User: What surface does this nanobody cover on its target, a HicB family antitoxin from Bacteroidota?

Target: METLRYKGFVGSIEAELKDNTLYGKVLGLDAKTMITYEGSTLSELKKDFQNGVDDYIAHCKEHNIPLHKSYSGNFNIRIPSDLHAKIAATAQSAGLSLNAFIKDTLSKAVM

Starting nanobody: QVQLVESGGGLVQPGRSLRLSCAASGYTITFVAMAWYRQAPGKQRELVASISRDGSPNYADSVKGRFTISRDNGKNTVYLQMNSLKPEDTAVYYCNVAGSDYWGQGTQVTVSS

Predicted complex (target, then binder):
């Protein structure tokens, strides 16, 4: 899935075929925050995405709102026990803790 | 919880005016484009007007010159001023966060003698 990236923010790319327009929203924000953008071309869409992110950053700076406060970095997942055993063994082979291995893998998946 | 509540609909005679309001709660509209759609019985929902984050409006051809969309981010509210109403404007009007699945419940506008 293609995404837009700017200043650590990731945004979707969607098309409205009836109007030949592109649009999207910034992903991974808390439920109280949404940033949308639109354009007639990918270039315009990217520019509007960057403008929306910049406006949000400026708003947070003005009101002393932390940009990353919405996510602690801690969460729980549920996986099959077989998978758990495999990733634990793989991490050990790589000389990594389970957490470090998962963190590295997730980092590569979202780049 | 994200909610959009429309109000201001009613029964009016042709040529008259109505002002619709869409009050948002559970998030700020400051960083999003907002839109008004309408749906007449037996028809597909159609875009009436949209307004960008910076306040730039866009209108369907059928309402240009008669309808005005505006936003008041301080009140977390979007408005649709509908002038010179015609019977073909009869529909349920819905507020929407553009590009999302967030919709209001709608407000009925009926233009009839």
């Amino acid at each position: 899935m293609e995404t837009l990236r700017y200043k650590g923010f990731v945004g979707s790319i969607e098309a409205e075929l009836k109007d030949n327009t592109l649009y999207g929203k910034v992903l991974g924000l808390d439920a109280k925050t949404m940033i949308t953008y639109e354009g007639s071309t990918l270039s315009e869409l990217k520019k509007d995405f960057q403008n929306g992110v910049d406006d949000y950053i400026a708003h947070c700076k003005e009101h002393n709102i932390p940009l990353h406060k919405s996510y602690s970095g801690n969460f729980n997942i549920r996986i099959p026990s077989d998978l758990h055993a495999k990733i634990a063994a793989t991490a050990q082979s790589a000389g990594l803790s389970l957490n470090a291995f998962i963190k590295d893998t997730l980092s590569k998946a979202v780049m | 919880q994200v909610q959009l509540v429309e109000s201001g609909g009613g029964l009016v005679q042709p040529g008259r005016s109505l002002r619709l309001s869409c009050a948002a709660s559970g998030y700020t509209i400051t960083f999003v484009a907002m839109a008004w759609y309408r749906q007449a019985p037996g028809k597909q929902r159609e875009l009436v007007a949209s307004i960008s984050r910076d306040g730039s409006p866009n209108y369907a051809d059928s309402v240009k010159g008669r309808f005005t969309i505006s936003r008041d981010n301080g009140k977390n509210t979007v408005y649709l001023q509908m002038n010179s109403l015609k019977p073909e404007d009869t529909a349920v009007y819905y507020c929407n966060v553009a590009g999302s699945d967030y919709w209001g419940q709608g407000t009925q506008v009926t233009v009839s003698s």

Model: It covers a loop and strand running from target Lys32 to Glu38, plus a helix bearing Asp48, Asp55, Tyr56 and His59. The structures and binding changes discussed here are all computed, not measured. Numbering is sequential along each chain, with no antibody scheme. Each variant is built on and compared with the reference, the best design so far.

User: In the binder, CDR1 Ala33 makes a backbone hydrogen bond to target Thr36. CDR2 Arg53 hydrogen-bonds to the backbones of target Thr36 and Asp48 and forms a salt bridge with Asp48. Would A33L/R53N be expected to raise or lower binding?

Model: Lower it sharply, most likely. No reliable pose emerges. Leucine may crowd the strand, and asparagine lacks arginine's reach and charge, but their effects cannot be separated here.

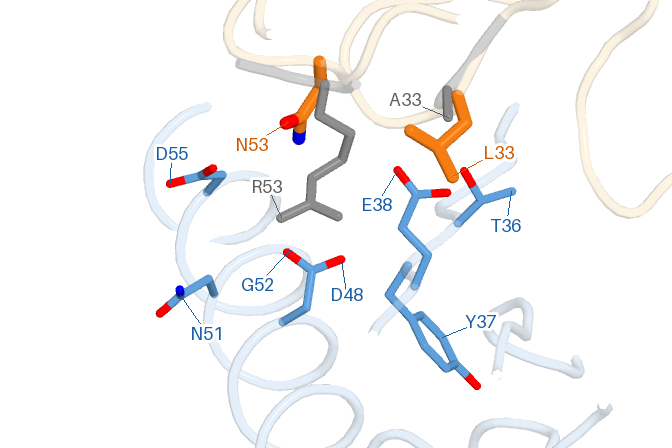
A33L/R53N laid onto the earlier pose near target Thr36 and Asp48, with old side chains gray, new ones orange and target residues blue. The close-ups each come from a single predicted structure, whose polar contacts are dashed; some don't hold up in repeat predictions, and the text doesn't count them.

User: Binder Ala98, in CDR3, only grazes target Thr36. True or false: A98K strengthens predicted binding.

Model: True, predicted binding improves. The lysine forms a salt bridge with target Glu38, probably supplying a charge partner that alanine cannot. This variant becomes the reference.

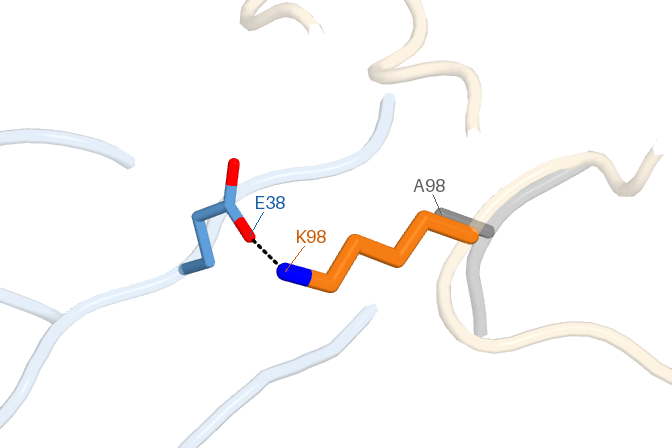
A98K beside target Glu38.

User: Binder Phe31, in CDR1, rests against target Ile35, Tyr56 and His59 and pairs backbones with Thr36. Would ordering F31Y give me a better binder?

Model: No, a worse one is predicted. Tyrosine keeps those contacts and adds a hydrogen bond to target His59, so the contacts alone don't explain the loss. Shedding water from the hydroxyl may cost more than the bond repays.

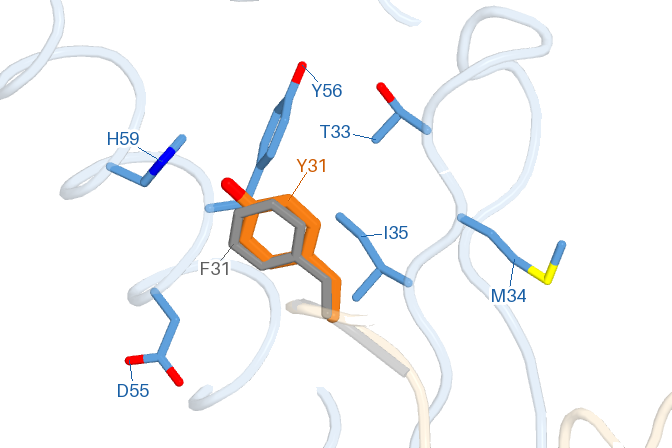
F31Y among target Ile35, Asp55, Tyr56 and His59.

User: Binder Val32 lies against target Met34 and Thr36. Should V32F raise or lower binding?

Model: Lower it greatly, by the prediction, and the model finds no convincing pose. A large ring may be hard to accommodate against the strand in this version of the loop.

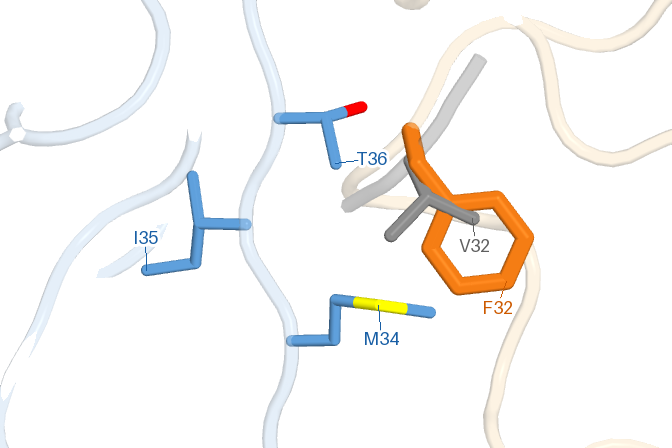
V32F near target Met34 and Thr36.

User: Binder Ala33 has its backbone bond to target Thr36, and Lys98 its salt bridge to target Glu38. True or false: A33G/K98A strengthens predicted binding.

Model: False; predicted binding weakens. Glycine keeps the backbone bond, while Ala98 merely brushes target Thr36. Given the earlier gain from lysine, the missing salt bridge is the likely cause, and glycine's own effect stays unclear.

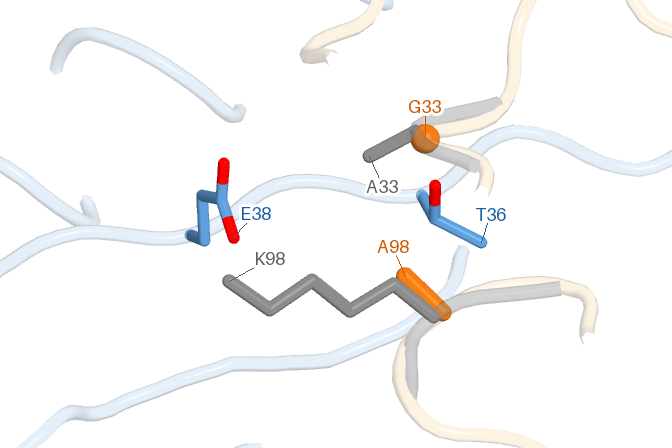
A33G/K98A near target Thr36 and Glu38.

User: Binder Val32 contacts target Met34 and Thr36, and Ala33 bonds to Thr36. Is V32T/A33G a better binder to order?

Model: Yes, it is predicted to be better, and it becomes the reference, with Lys98 retained. Thr32 and Gly33 make the same contacts as their predecessors, leaving the gain unexplained. The loop may settle more easily against the strand, but neither change can take the credit alone.

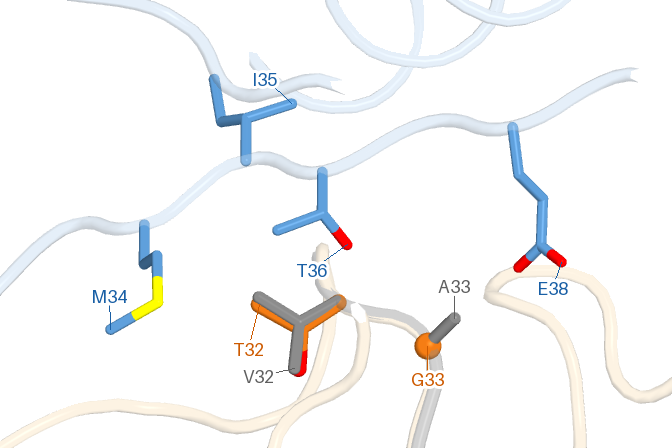
V32T/A33G along target Met34, Ile35 and Thr36.

User: Binder Gly33 now holds the backbone bond to target Thr36. Which way would G33D be expected to move binding?

Model: Down, most likely. The bond survives, but the aspartate sits close to target Glu38 and Asp48, and binder Arg53 loses its packing on target Gly52. Repulsion between negative charges is the probable reason.

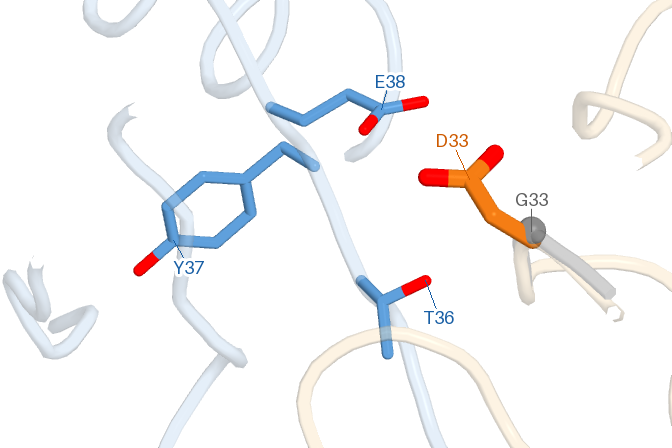
G33D near target Thr36, Tyr37 and Glu38.

User: Binder Thr28 just skims target Lys32, while Arg53 engages target Thr36, Asp48 and Gly52. True or false: T28S/R53I strengthens predicted binding.

Model: False; predicted binding is much weaker, with no dependable pose. Isoleucine cannot replace arginine's salt bridge or side-chain hydrogen bonds, which makes it the likelier cause, though T28S may contribute.

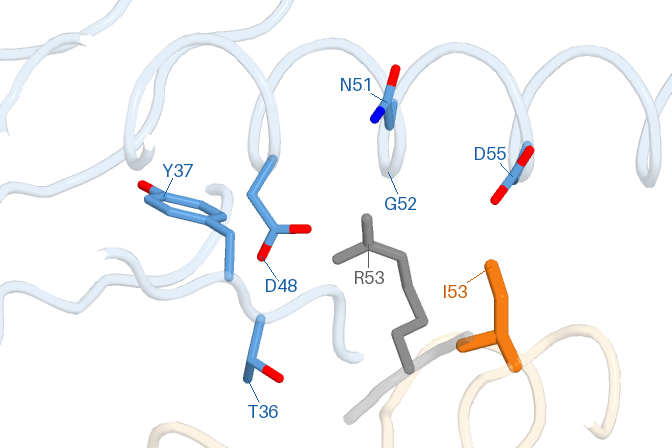
The R53I change near target Thr36, Asp48 and Gly52.

User: Binder Gly26 has only glancing contact with target Ala31 and Lys32, and Thr32 sits on target Met34 and Thr36. Would ordering G26L/T32F get me a better binder?

Model: No, the prediction is a worse binder. Leu26 grazes only target Lys32, and Phe32 keeps the threonine's partners. Binder Tyr27 gains packing on target Ala31 and Thr33 and a hydrogen bond to the Ala31 backbone. So the ring can be accommodated in this loop, perhaps with some strain, but either change could account for the loss.

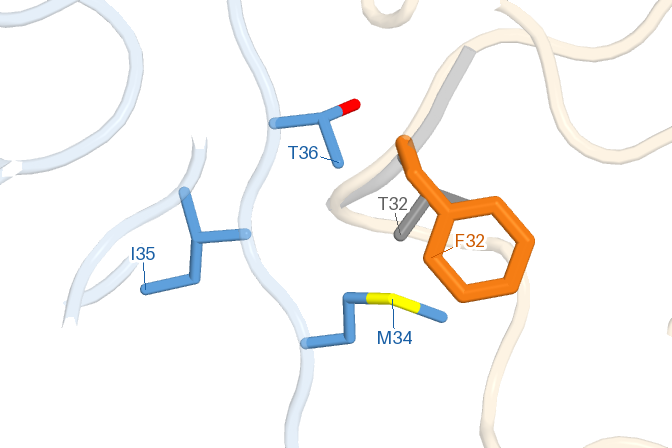
The T32F change against target Met34 and Thr36.

User: Binder Phe31 nestles among target Ile35, Asp55, Tyr56 and His59. Is F31L expected to raise or lower binding?

Model: Lower it, most likely. Leucine keeps the backbone bond to target Thr36 and most of the packing, and binder Val97 picks up target Met34, but contact with His59 is gone. Leucine probably fills the space between strand and helix less completely.

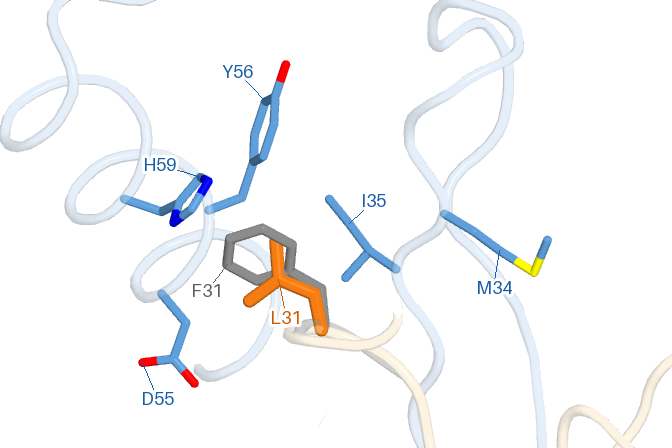
F31L among target Ile35, Asp55, Tyr56 and His59.

User: Binder Arg53 links target Thr36 and Asp48 and leans on Gly52. True or false: R53L strengthens predicted binding.

Model: False; predicted binding falls steeply, and no credible pose remains. This change isolates the position and suggests that hydrophobic bulk cannot stand in for arginine's charge and hydrogen bonds.

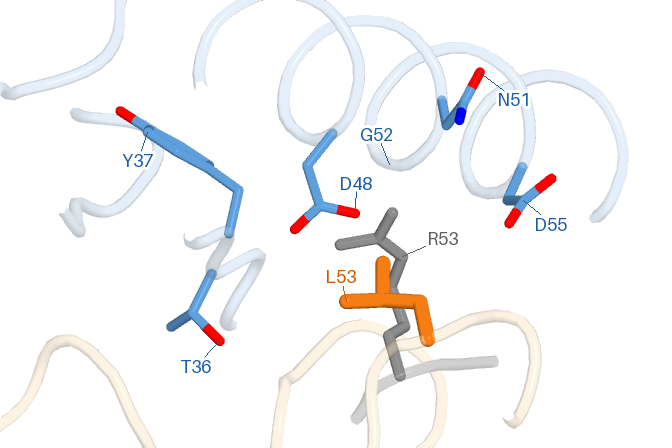
R53L near target Thr36, Asp48 and Gly52.

User: Back at binder Phe31, with its ring against target Ile35 and the helix, would F31S be a better binder to order?

Model: No, a far worse one is expected, and the model cannot place it with confidence. Small, polar serine would presumably leave the surface around target Ile35 and Tyr56 uncovered.

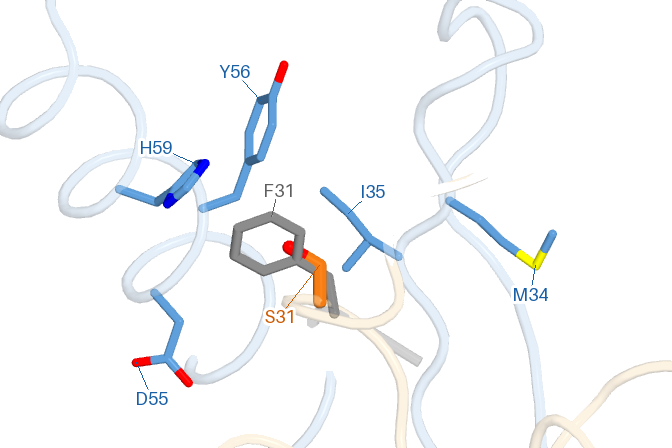
F31S near target Ile35, Tyr56 and His59.

User: R53G removes the binder side chain that reaches target Thr36, Asp48 and Gly52. Would that raise or lower predicted binding?

Model: Lower it a great deal, with no trustworthy pose. Glycine has no side chain to clash, so the trouble at this position is probably the loss of arginine's interactions.

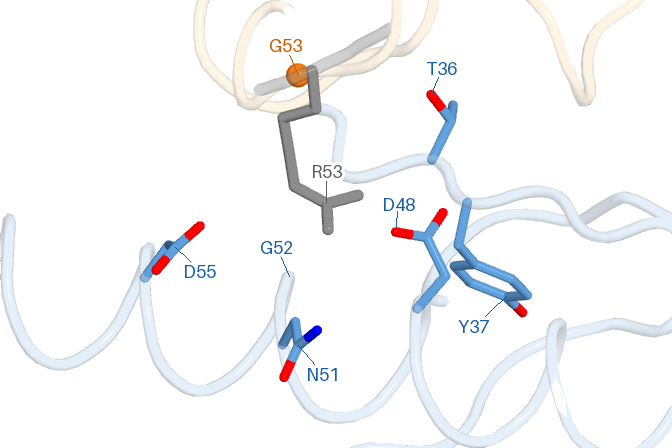
R53G near target Thr36, Asp48 and Gly52.

User: Binder Tyr27 lies on target Lys32 and Met34, and Thr32 on target Met34 and Thr36. True or false: Y27N/T32S strengthens predicted binding.

Model: False; predicted binding drops. Asn27 still touches target Lys32 and hydrogen-bonds to the backbones of Ala31 and Lys32. Ser32 still touches target Thr36 and bonds to the Met34 backbone. Both stop packing on Met34, although binder Val2 and Val97 gain contact there. The new bonds may not repay the lost packing, but the changes' shares are unknown.

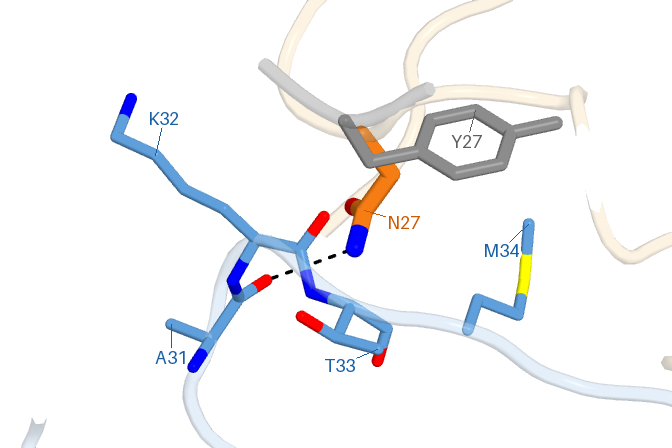
The Y27N change beside target Ala31, Lys32 and Met34.

User: Binder Thr32 contacts target Met34 and Thr36, whereas binder Ser52 has no lasting contact. Would ordering T32P/S52K give me a better binder?

Model: No, a much worse one is predicted. The pose shifts, Pro32 keeps only target Thr36, and Lys52 finds no consistent partner. Binder Phe31 loses its backbone bond to target Thr36 and its packing on Ile35 and Tyr56. Binder Thr28 gains a backbone bond to target Lys32, and binder Ile29 and Val97 reach target Met34. Proline may distort the backbone pairing, though the lysine could also matter.

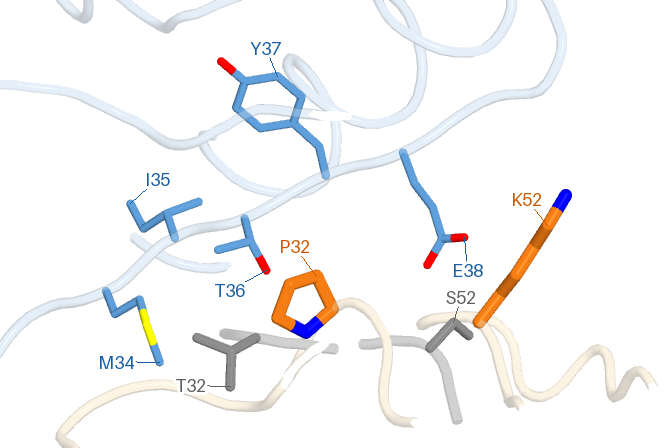
T32P/S52K near target Met34, Thr36 and Glu38.

User: Binder Phe31 sits between target Ile35 and the helix, and Lys98 packs and pairs charges with target Glu38. Should F31N/K98Y raise or lower binding?

Model: Lower it heavily, most likely; no reliable pose is found. The variant gives up both a hydrophobic ring and a salt bridge, and earlier variants suggest that either loss would hurt.

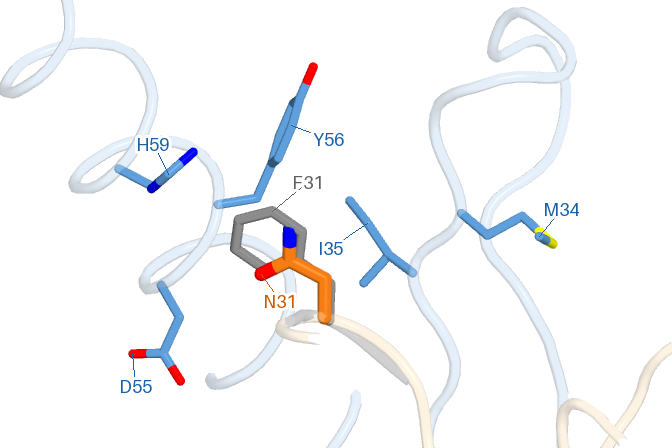
The F31N change near target Ile35, Tyr56 and His59.

User: Binder Arg53 hydrogen-bonds to the target Thr36 and Asp48 backbones, besides its salt bridge. True or false: R53Q strengthens predicted binding.

Model: False; predicted binding is far weaker, again without a convincing pose. Glutamine can donate hydrogen bonds but is shorter and neutral, so polarity alone seems insufficient.

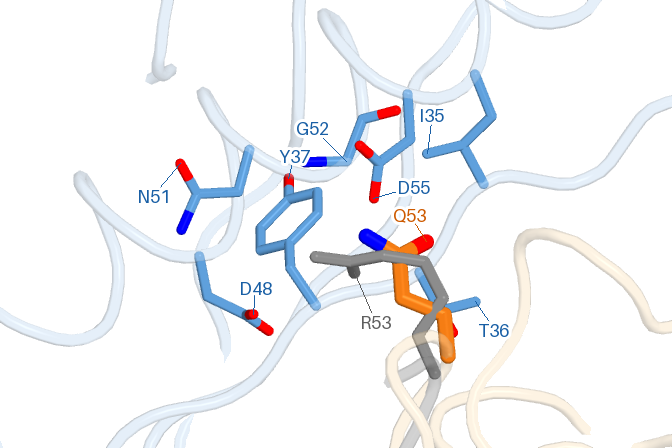
R53Q near target Thr36, Asp48 and Gly52.

User: Binder Gly26 hardly meets target Ala31 and Lys32. Is G26L on its own a better binder to order?

Model: No, it is predicted to be worse. Leucine makes the same faint contacts, while binder Tyr27 loses its packing on target Lys32. Glycine may allow a backbone shape that suits the loop. This change could also explain some or all of the G26L/T32F loss.

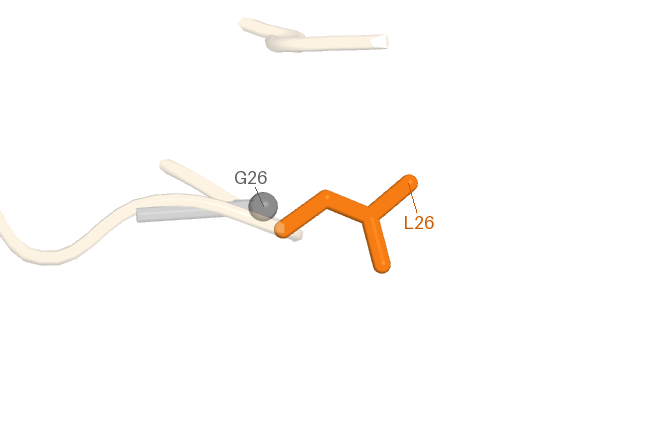
G26L, with no target residue close enough to be drawn.

User: Binder Ser100, in CDR3, makes no consistent contact with the target. Would S100Q be expected to raise or lower binding?

Model: Raise it substantially, most likely. Glutamine packs against target Lys25 and Thr36, and binder Thr28 gains a backbone bond to target Lys32. The longer side chain probably spans a gap that serine leaves open. This variant becomes the reference.

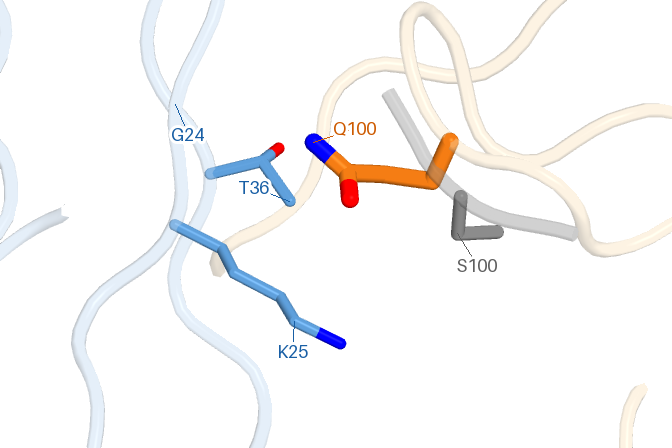
S100Q beside target Lys25 and Thr36.

User: Which design comes out best, and what does this target want from a binder?

Model: The best carries V32T/A33G/A98K/S100Q. It is predicted to bind far better than the start, with a confidently modelled interface.

Final nanobody: QVQLVESGGGLVQPGRSLRLSCAASGYTITFTGMAWYRQAPGKQRELVASISRDGSPNYADSVKGRFTISRDNGKNTVYLQMNSLKPEDTAVYYCNVKGQDYWGQGTQVTVSS

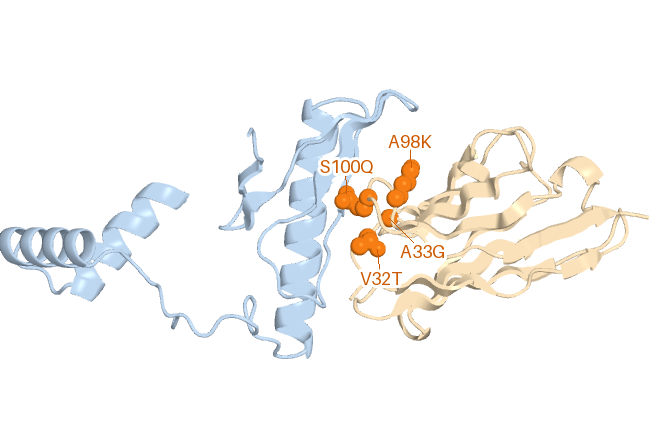
The whole final complex, with the target pale blue, the binder pale orange and side chains that differ from the start as orange spheres.

The predictions favor two anchors on the binder. Phe31 packs between target Ile35 and the helix while pairing backbones with Thr36, and it does better than tyrosine, leucine or serine. Arg53 supplies the length, charge and hydrogen bonds to link target Thr36 with Asp48, and no variant replacing it keeps a reliable pose.

Around these, they favor a positive Lys98 facing target Glu38, a long, neutral Gln100 reaching target Lys25 and Thr36, and the compact Thr32 and Gly33 pair along the strand. Binder Tyr27 and Tyr102 cover target Met34, though neither is tested alone.

They disfavor negative charge at binder position 33, leucine in place of Gly26, and probably bulk or proline at 32. Extra hydrogen bonds alone do not ensure stronger predicted binding; the clearest gains come from lengthening short CDR3 side chains to reach nearby target residues while leaving both anchors intact.